The starting design was a 122-residue nanobody that sat against an N-acetyltransferase from Actinomycetes, touching it with all three CDRs and a few framework residues. Every structure and every effect on binding described here was computed, and none was measured.

Target sequence: MTSDAPFTLRRPLPADAAEIAAVHTRSWRETYTGLVPERFFDDAALRGRQKLWAQLLADPEGRDRIQVAEVAGAIVGFAEEGHPVEPDPTRERELRVLYLLREYHGTGAGQALLDAALPPGPAQVWVAEANPRAICFYERNGFRADGTVFVDPDVGDLRSIRMVR

Starting design: EVQLVESGGGLVQPGGSLTLSCAASGFTSSIKIMAWYRQAPGKKRELVAGIDKGGSTRYADSVKGRFTISRDNAKNSVYLQMNSLRAEDTAVYYCAAFNFRSLNGLGGYEYWGQGTLVTVSS

Numbering runs sequentially along each chain and follows no antibody scheme. CDR3 lay against target W28, Y32, V85, W126 and F150, while CDR2 rested on the loop around target P87. In CDR1, K32 formed salt bridges with target D152 and D154, and framework E1 and R45 paired with target K51 and D59.

The first mutant carried L to F at position 106 and E to S at position 110; predicted binding was preserved. In CDR3, L106 had packed on target Y32 and hydrogen-bonded through its backbone to target W28 and Y99, whereas F106 lay against target L52. Serine gave up the salt bridges from E110 to target R65 and R96, but also removed a negative charge near target E80. The pose shifted and new contacts formed at target P87, so gains may have offset losses. The starting design remained the baseline.

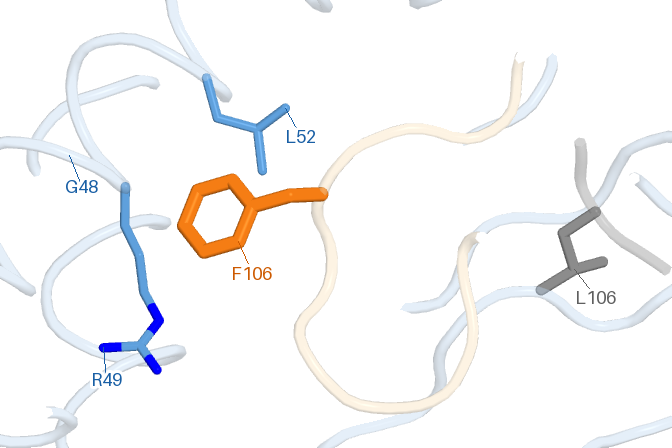
L to F at position 106, with the old binder laid onto the new pose, the old side chain gray, the new one orange and target G48, R49 and L52 blue. Dashes in these pictures mark polar contacts in a single prediction; a bond that most other predictions lack is treated as absent in the text.

When R to Y at position 101 and G to H at position 105 were introduced into the baseline, predicted binding improved. Within CDR3, Y101 kept the arginine's contact with target F150 and added E86 and W126. H105 traded the glycine's backbone hydrogen bond to target W126 for packing on target L158 and S160 and a hydrogen bond to S160. Both rings plausibly covered these strands more fully, although neither change was tested alone. This mutant became the baseline.

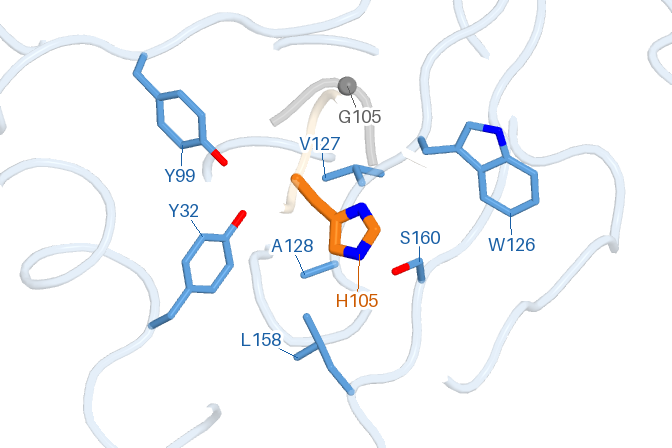
G to H at position 105 near target W126, L158 and S160, with the old binder laid onto the new pose.

For F to E at position 98 with S to F at position 102, the computed call was binding sharply down. These CDR3 residues had packed on target V85 and W126, respectively, and the mutant could not be placed reliably. A charge beside valine and a bulky ring in place of serine were both possible causes.

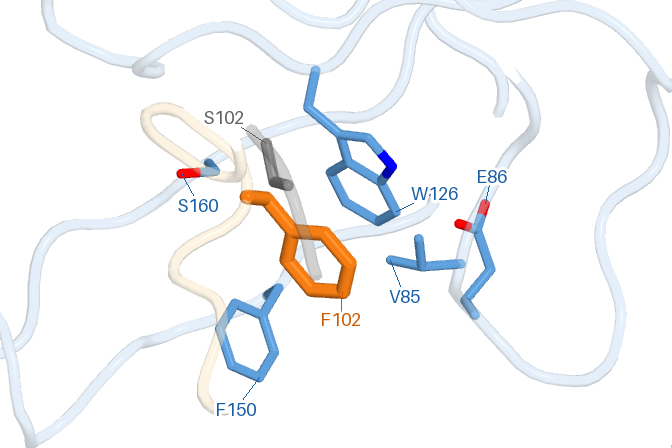
S to F at position 102, with target V85, W126 and F150.

The next mutant paired R to E at position 58 with F to V at position 100; predicted binding was greatly diminished. R58 in CDR2 had hydrogen-bonded to the backbone of target P84 and E86 and packed on target P87 and P89, while F100 in CDR3 only grazed target D152. No dependable pose emerged. Glutamate cannot donate hydrogen bonds as arginine does, which may have contributed.

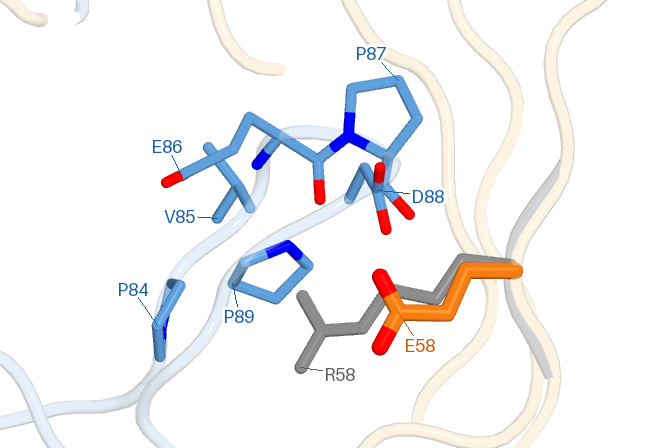
R to E at position 58 beside target P84 through P89, with the mutant laid onto the earlier pose.

With S to R at position 29 and F to S at position 98 introduced, modelled binding was weakened. Position 29 in CDR1 had made no lasting contact, and arginine merely brushed target D154. S98 lost the packing on target V85, and binder H105 lost its contact with target L158 and its hydrogen bond to S160. Removing the ring may have loosened CDR3 more widely.

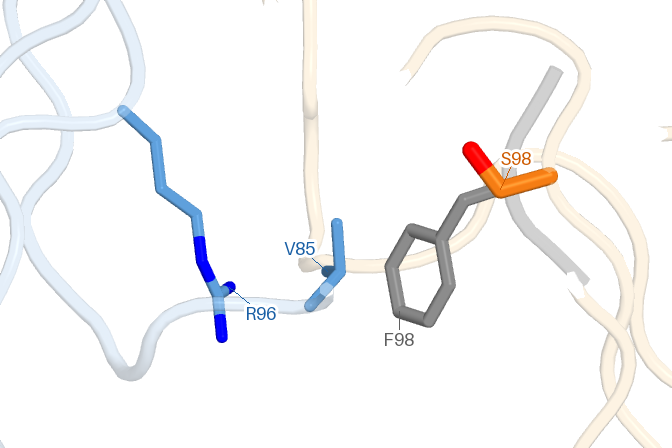
F to S at position 98, with target V85 and R96.

The prediction for F to M at position 98 and H to L at position 105 was binding far down. No trustworthy pose showed whether methionine still reached target V85. Leucine could not reproduce the histidine side chain's hydrogen bonding at target S160, a possible cost even beside the hydrophobic target L158.

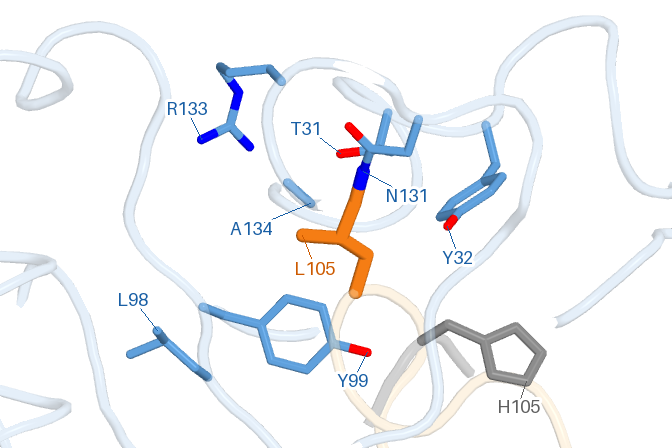
H to L at position 105, with target Y32, L98 and Y99.

Another mutant combined F to M at position 98 with S to D at position 102; computed binding fell steeply. Its placement was uncertain. Aspartate put a charge where serine had rested on target W126, which may have been unfavorable, but the methionine shared with the previous mutant was also suspect.

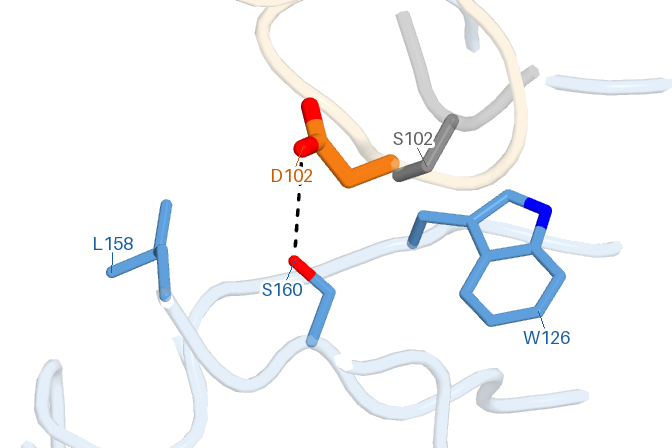
S to D at position 102, with target W126, L158 and S160.

When S to W at position 56 and H to R at position 105 entered the baseline, predicted binding was severely weakened. S56 in CDR2 had sat against target P87, and H105 against target L158 and S160. Either larger side chain might have crowded its site, though there was no reliable pose to confirm this.

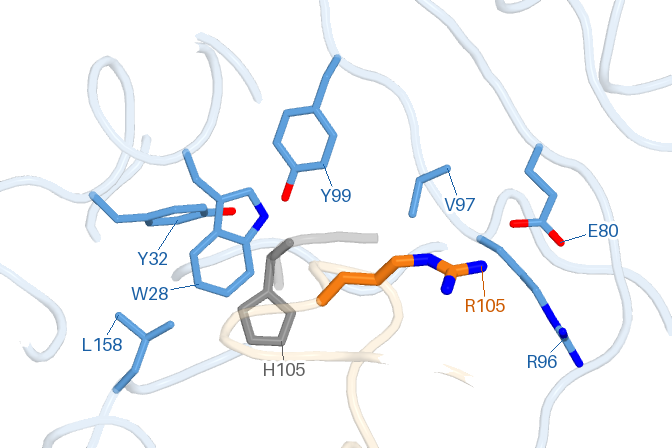
H to R at position 105 near target W28, Y32 and R96, with the mutant laid onto the earlier pose.

For Y to N at position 101 and N to Y at position 104, the modelled call was binding sharply down. Y101 had covered target E86, W126 and F150, while N104, also in CDR3, had hydrogen-bonded to target R96, Y99 and W126. The mutant found no convincing pose, perhaps because the exchange removed a ring from an aromatic patch and forced one into a polar network.

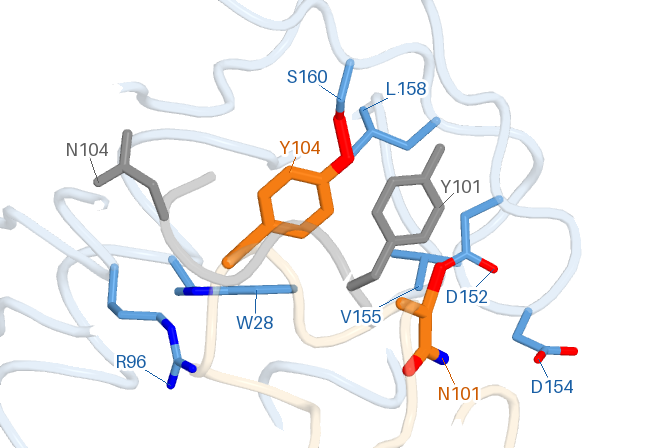
N to Y at position 104 and Y to N at position 101, with target W28, R96, D152 and L158.

A further mutant had R to K at position 58 and H to T at position 105; expected binding was much diminished. The pose was unresolved. Lysine kept the charge but lacked the broad guanidinium group suited to the backbone of target P84 and E86, and threonine may have been too short to reach target S160.

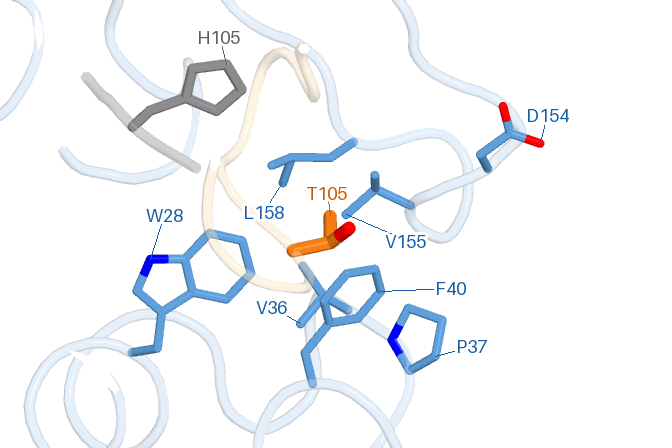
H to T at position 105 near target W28, V155 and L158, with the mutant laid onto the earlier pose.

Introducing S to M at position 102 and N to Y at position 104 weakened predicted binding. M102 kept the contact with target W126 and added F150. Y104 packed on target E80, R96 and V97 but gave up the asparagine's hydrogen bonds, and binder H105 came off target L158. The added packing apparently did not repay those losses.

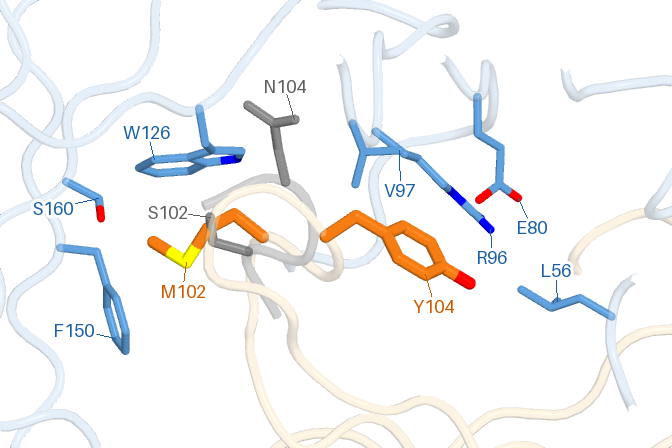
N to Y at position 104 and S to M at position 102 near target E80, R96, W126 and F150, with the old binder laid onto the new pose.

The computed call for Y to F at position 101 and L to I at position 106 was flat binding. F101 still packed on target E86 and F150, exchanging W126 for V85, while I106 kept target W28 and added V155. This suggested that the hydroxyl at position 101 was dispensable, unless the two changes compensated for each other. Neither was carried forward.

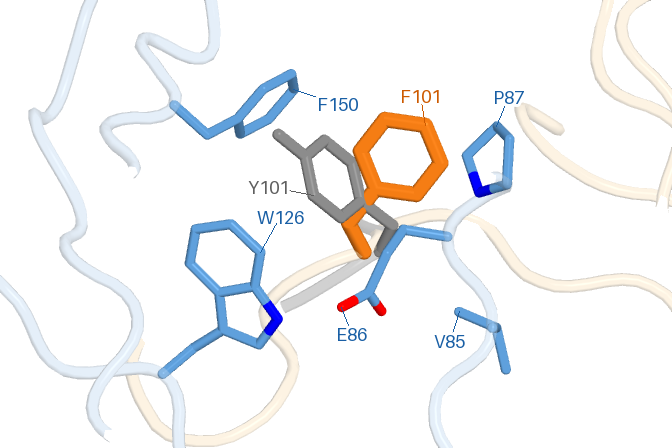
Y to F at position 101, with target V85, E86, W126 and F150.

The following mutant bore S to F at position 102 and G to P at position 107; predicted binding dropped heavily. S102 had touched target W126, and the backbone of G107 in CDR3 had hydrogen-bonded to target H24. Proline restricts the backbone and removes its amide hydrogen, but no credible pose was available, and F102 had already accompanied a large loss.

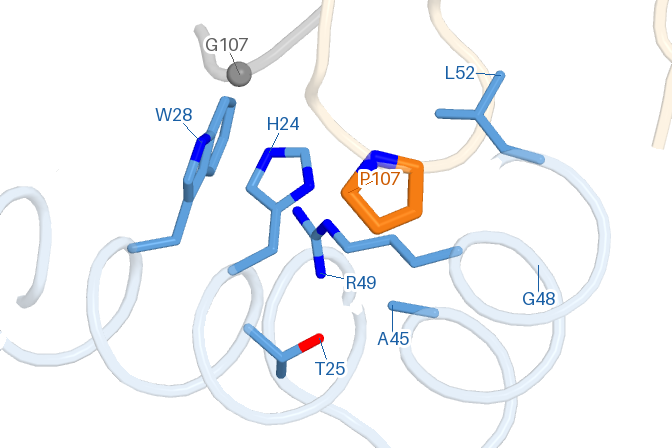
G to P at position 107 near target H24, W28 and R49, with the mutant laid onto the earlier pose.

When F to Y at position 98 and L to P at position 106 were introduced, predicted binding was greatly improved. Y98 packed on target V85 as phenylalanine had. P106 left the leucine's contact with target W28 for a hydrophobic patch of target Y32, V36, V155 and L158. Binder F100 now packed on target W126, F150 and S160, although binder L103 stopped packing on target R96. Proline may have held CDR3 in a better-fitting shape, but the gain belonged to the pair. Both changes joined the baseline.

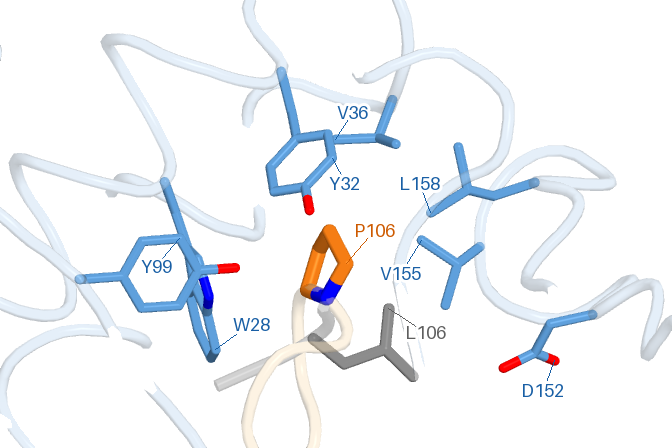
L to P at position 106, with target W28, Y32, V36, V155 and L158.

For S to W at position 56 and N to D at position 104, the prediction was binding far down. W56 lay on target P87 as serine had. N104 had hydrogen-bonded to target W28, R96, L98, Y99 and W126, whereas D104 bonded only to Y99. Aspartate lacks the amide that can donate to backbone carbonyls, which probably disrupted this network. Binder D52 also lost target P87, so the tryptophan could not be cleared.

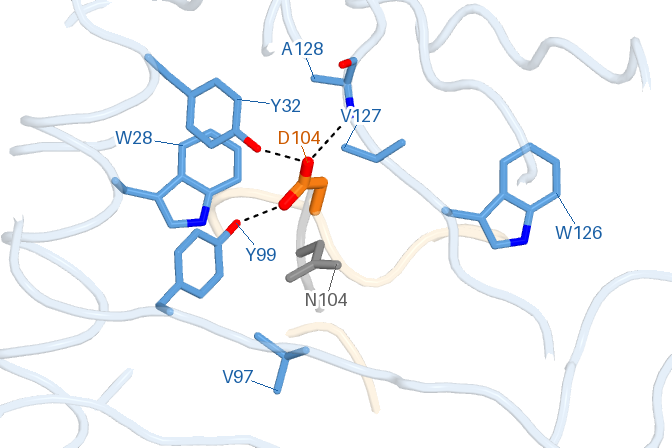
N to D at position 104, with target W28, V97, Y99 and W126.

Another mutant joined N to R at position 99 with H to Y at position 105; modelled binding was strongly diminished. In CDR3, N99 had scarcely reached target D152, and arginine found no stable partner. Y105 stayed on target L158 but lost the histidine's hydrogen bonds to target D152 and S160, suggesting that a ring alone was insufficient there.

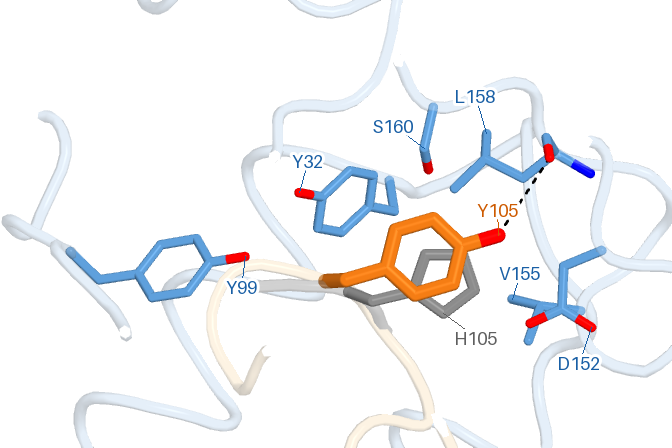
H to Y at position 105, with target D152, L158 and S160.

With P to V at position 106 and E to I at position 110 placed in the baseline, computed binding was greatly weakened. The complex could not be modelled with confidence. Valine may have relaxed the backbone that seated P106 against target Y32 and V36, and isoleucine could not keep the salt bridge to target R96.

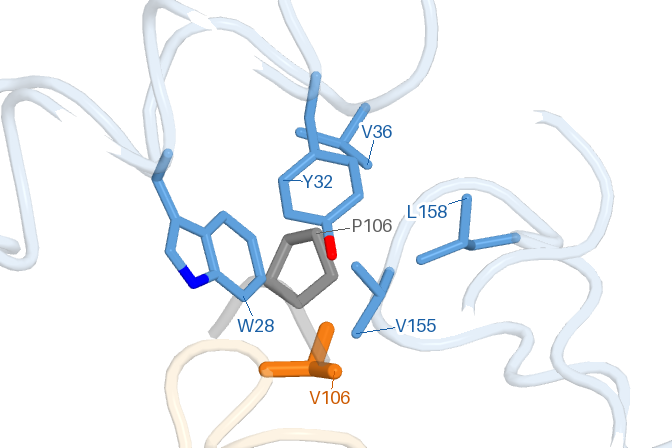
P to V at position 106, with target Y32, V36, V155 and L158.

The predicted call for H to W at position 105 and G to Y at position 108 was binding sharply down. W105 packed on target S160 without the histidine's hydrogen bonds. Y108 in CDR3 kept the backbone bond to target R49 and added a hydrogen bond to target R96, yet binder F100 lost target W126, F150 and S160. The extra bulk may have displaced part of the loop.

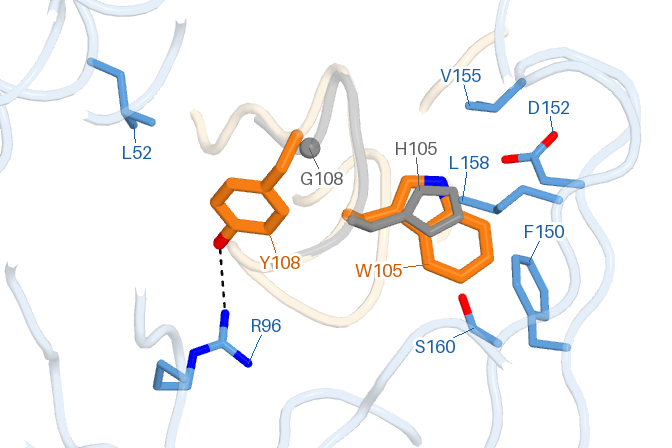
H to W at position 105 and G to Y at position 108, with target R96, D152, L158 and S160.

The best design overall carried F to Y at position 98, R to Y at position 101, G to H at position 105 and L to P at position 106. It was predicted to bind far better than the start, with a confidently modelled interface.

Final design: EVQLVESGGGLVQPGGSLTLSCAASGFTSSIKIMAWYRQAPGKKRELVAGIDKGGSTRYADSVKGRFTISRDNAKNSVYLQMNSLRAEDTAVYYCAAYNFYSLNHPGGYEYWGQGTLVTVSS

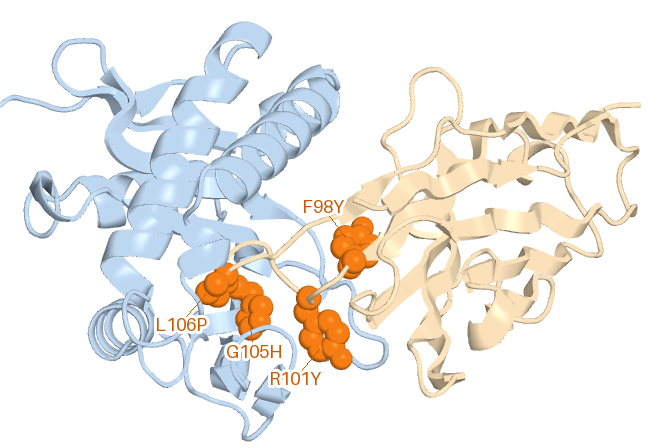
The whole final complex, with the target pale blue, the binder pale orange and the side chains that differ from the start as orange spheres.

The predictions favored an interface carried by CDR3, although paired changes left each positional preference an inference. They favored aromatic residues at binder position 98, against target V85, and at positions 100 and 101, against target W126 and F150, followed by a small serine at 102. Asparagine at 104 suited the target backbone, histidine at 105 suited target D152 and S160, and proline at 106 fitted among target Y32, V36, V155 and L158. Around that core, binder R58 held the target's P84 to P89 loop, binder K32 paired with target D152 and D154, and binder E110 paired with target R96. The predictions argued against losing the rings at 98 or 101, replacing R58, N104 or H105, and adding bulk at 56, 102, 107 or 108. Above all, they disfavored trading the central hydrogen bonds for more packing.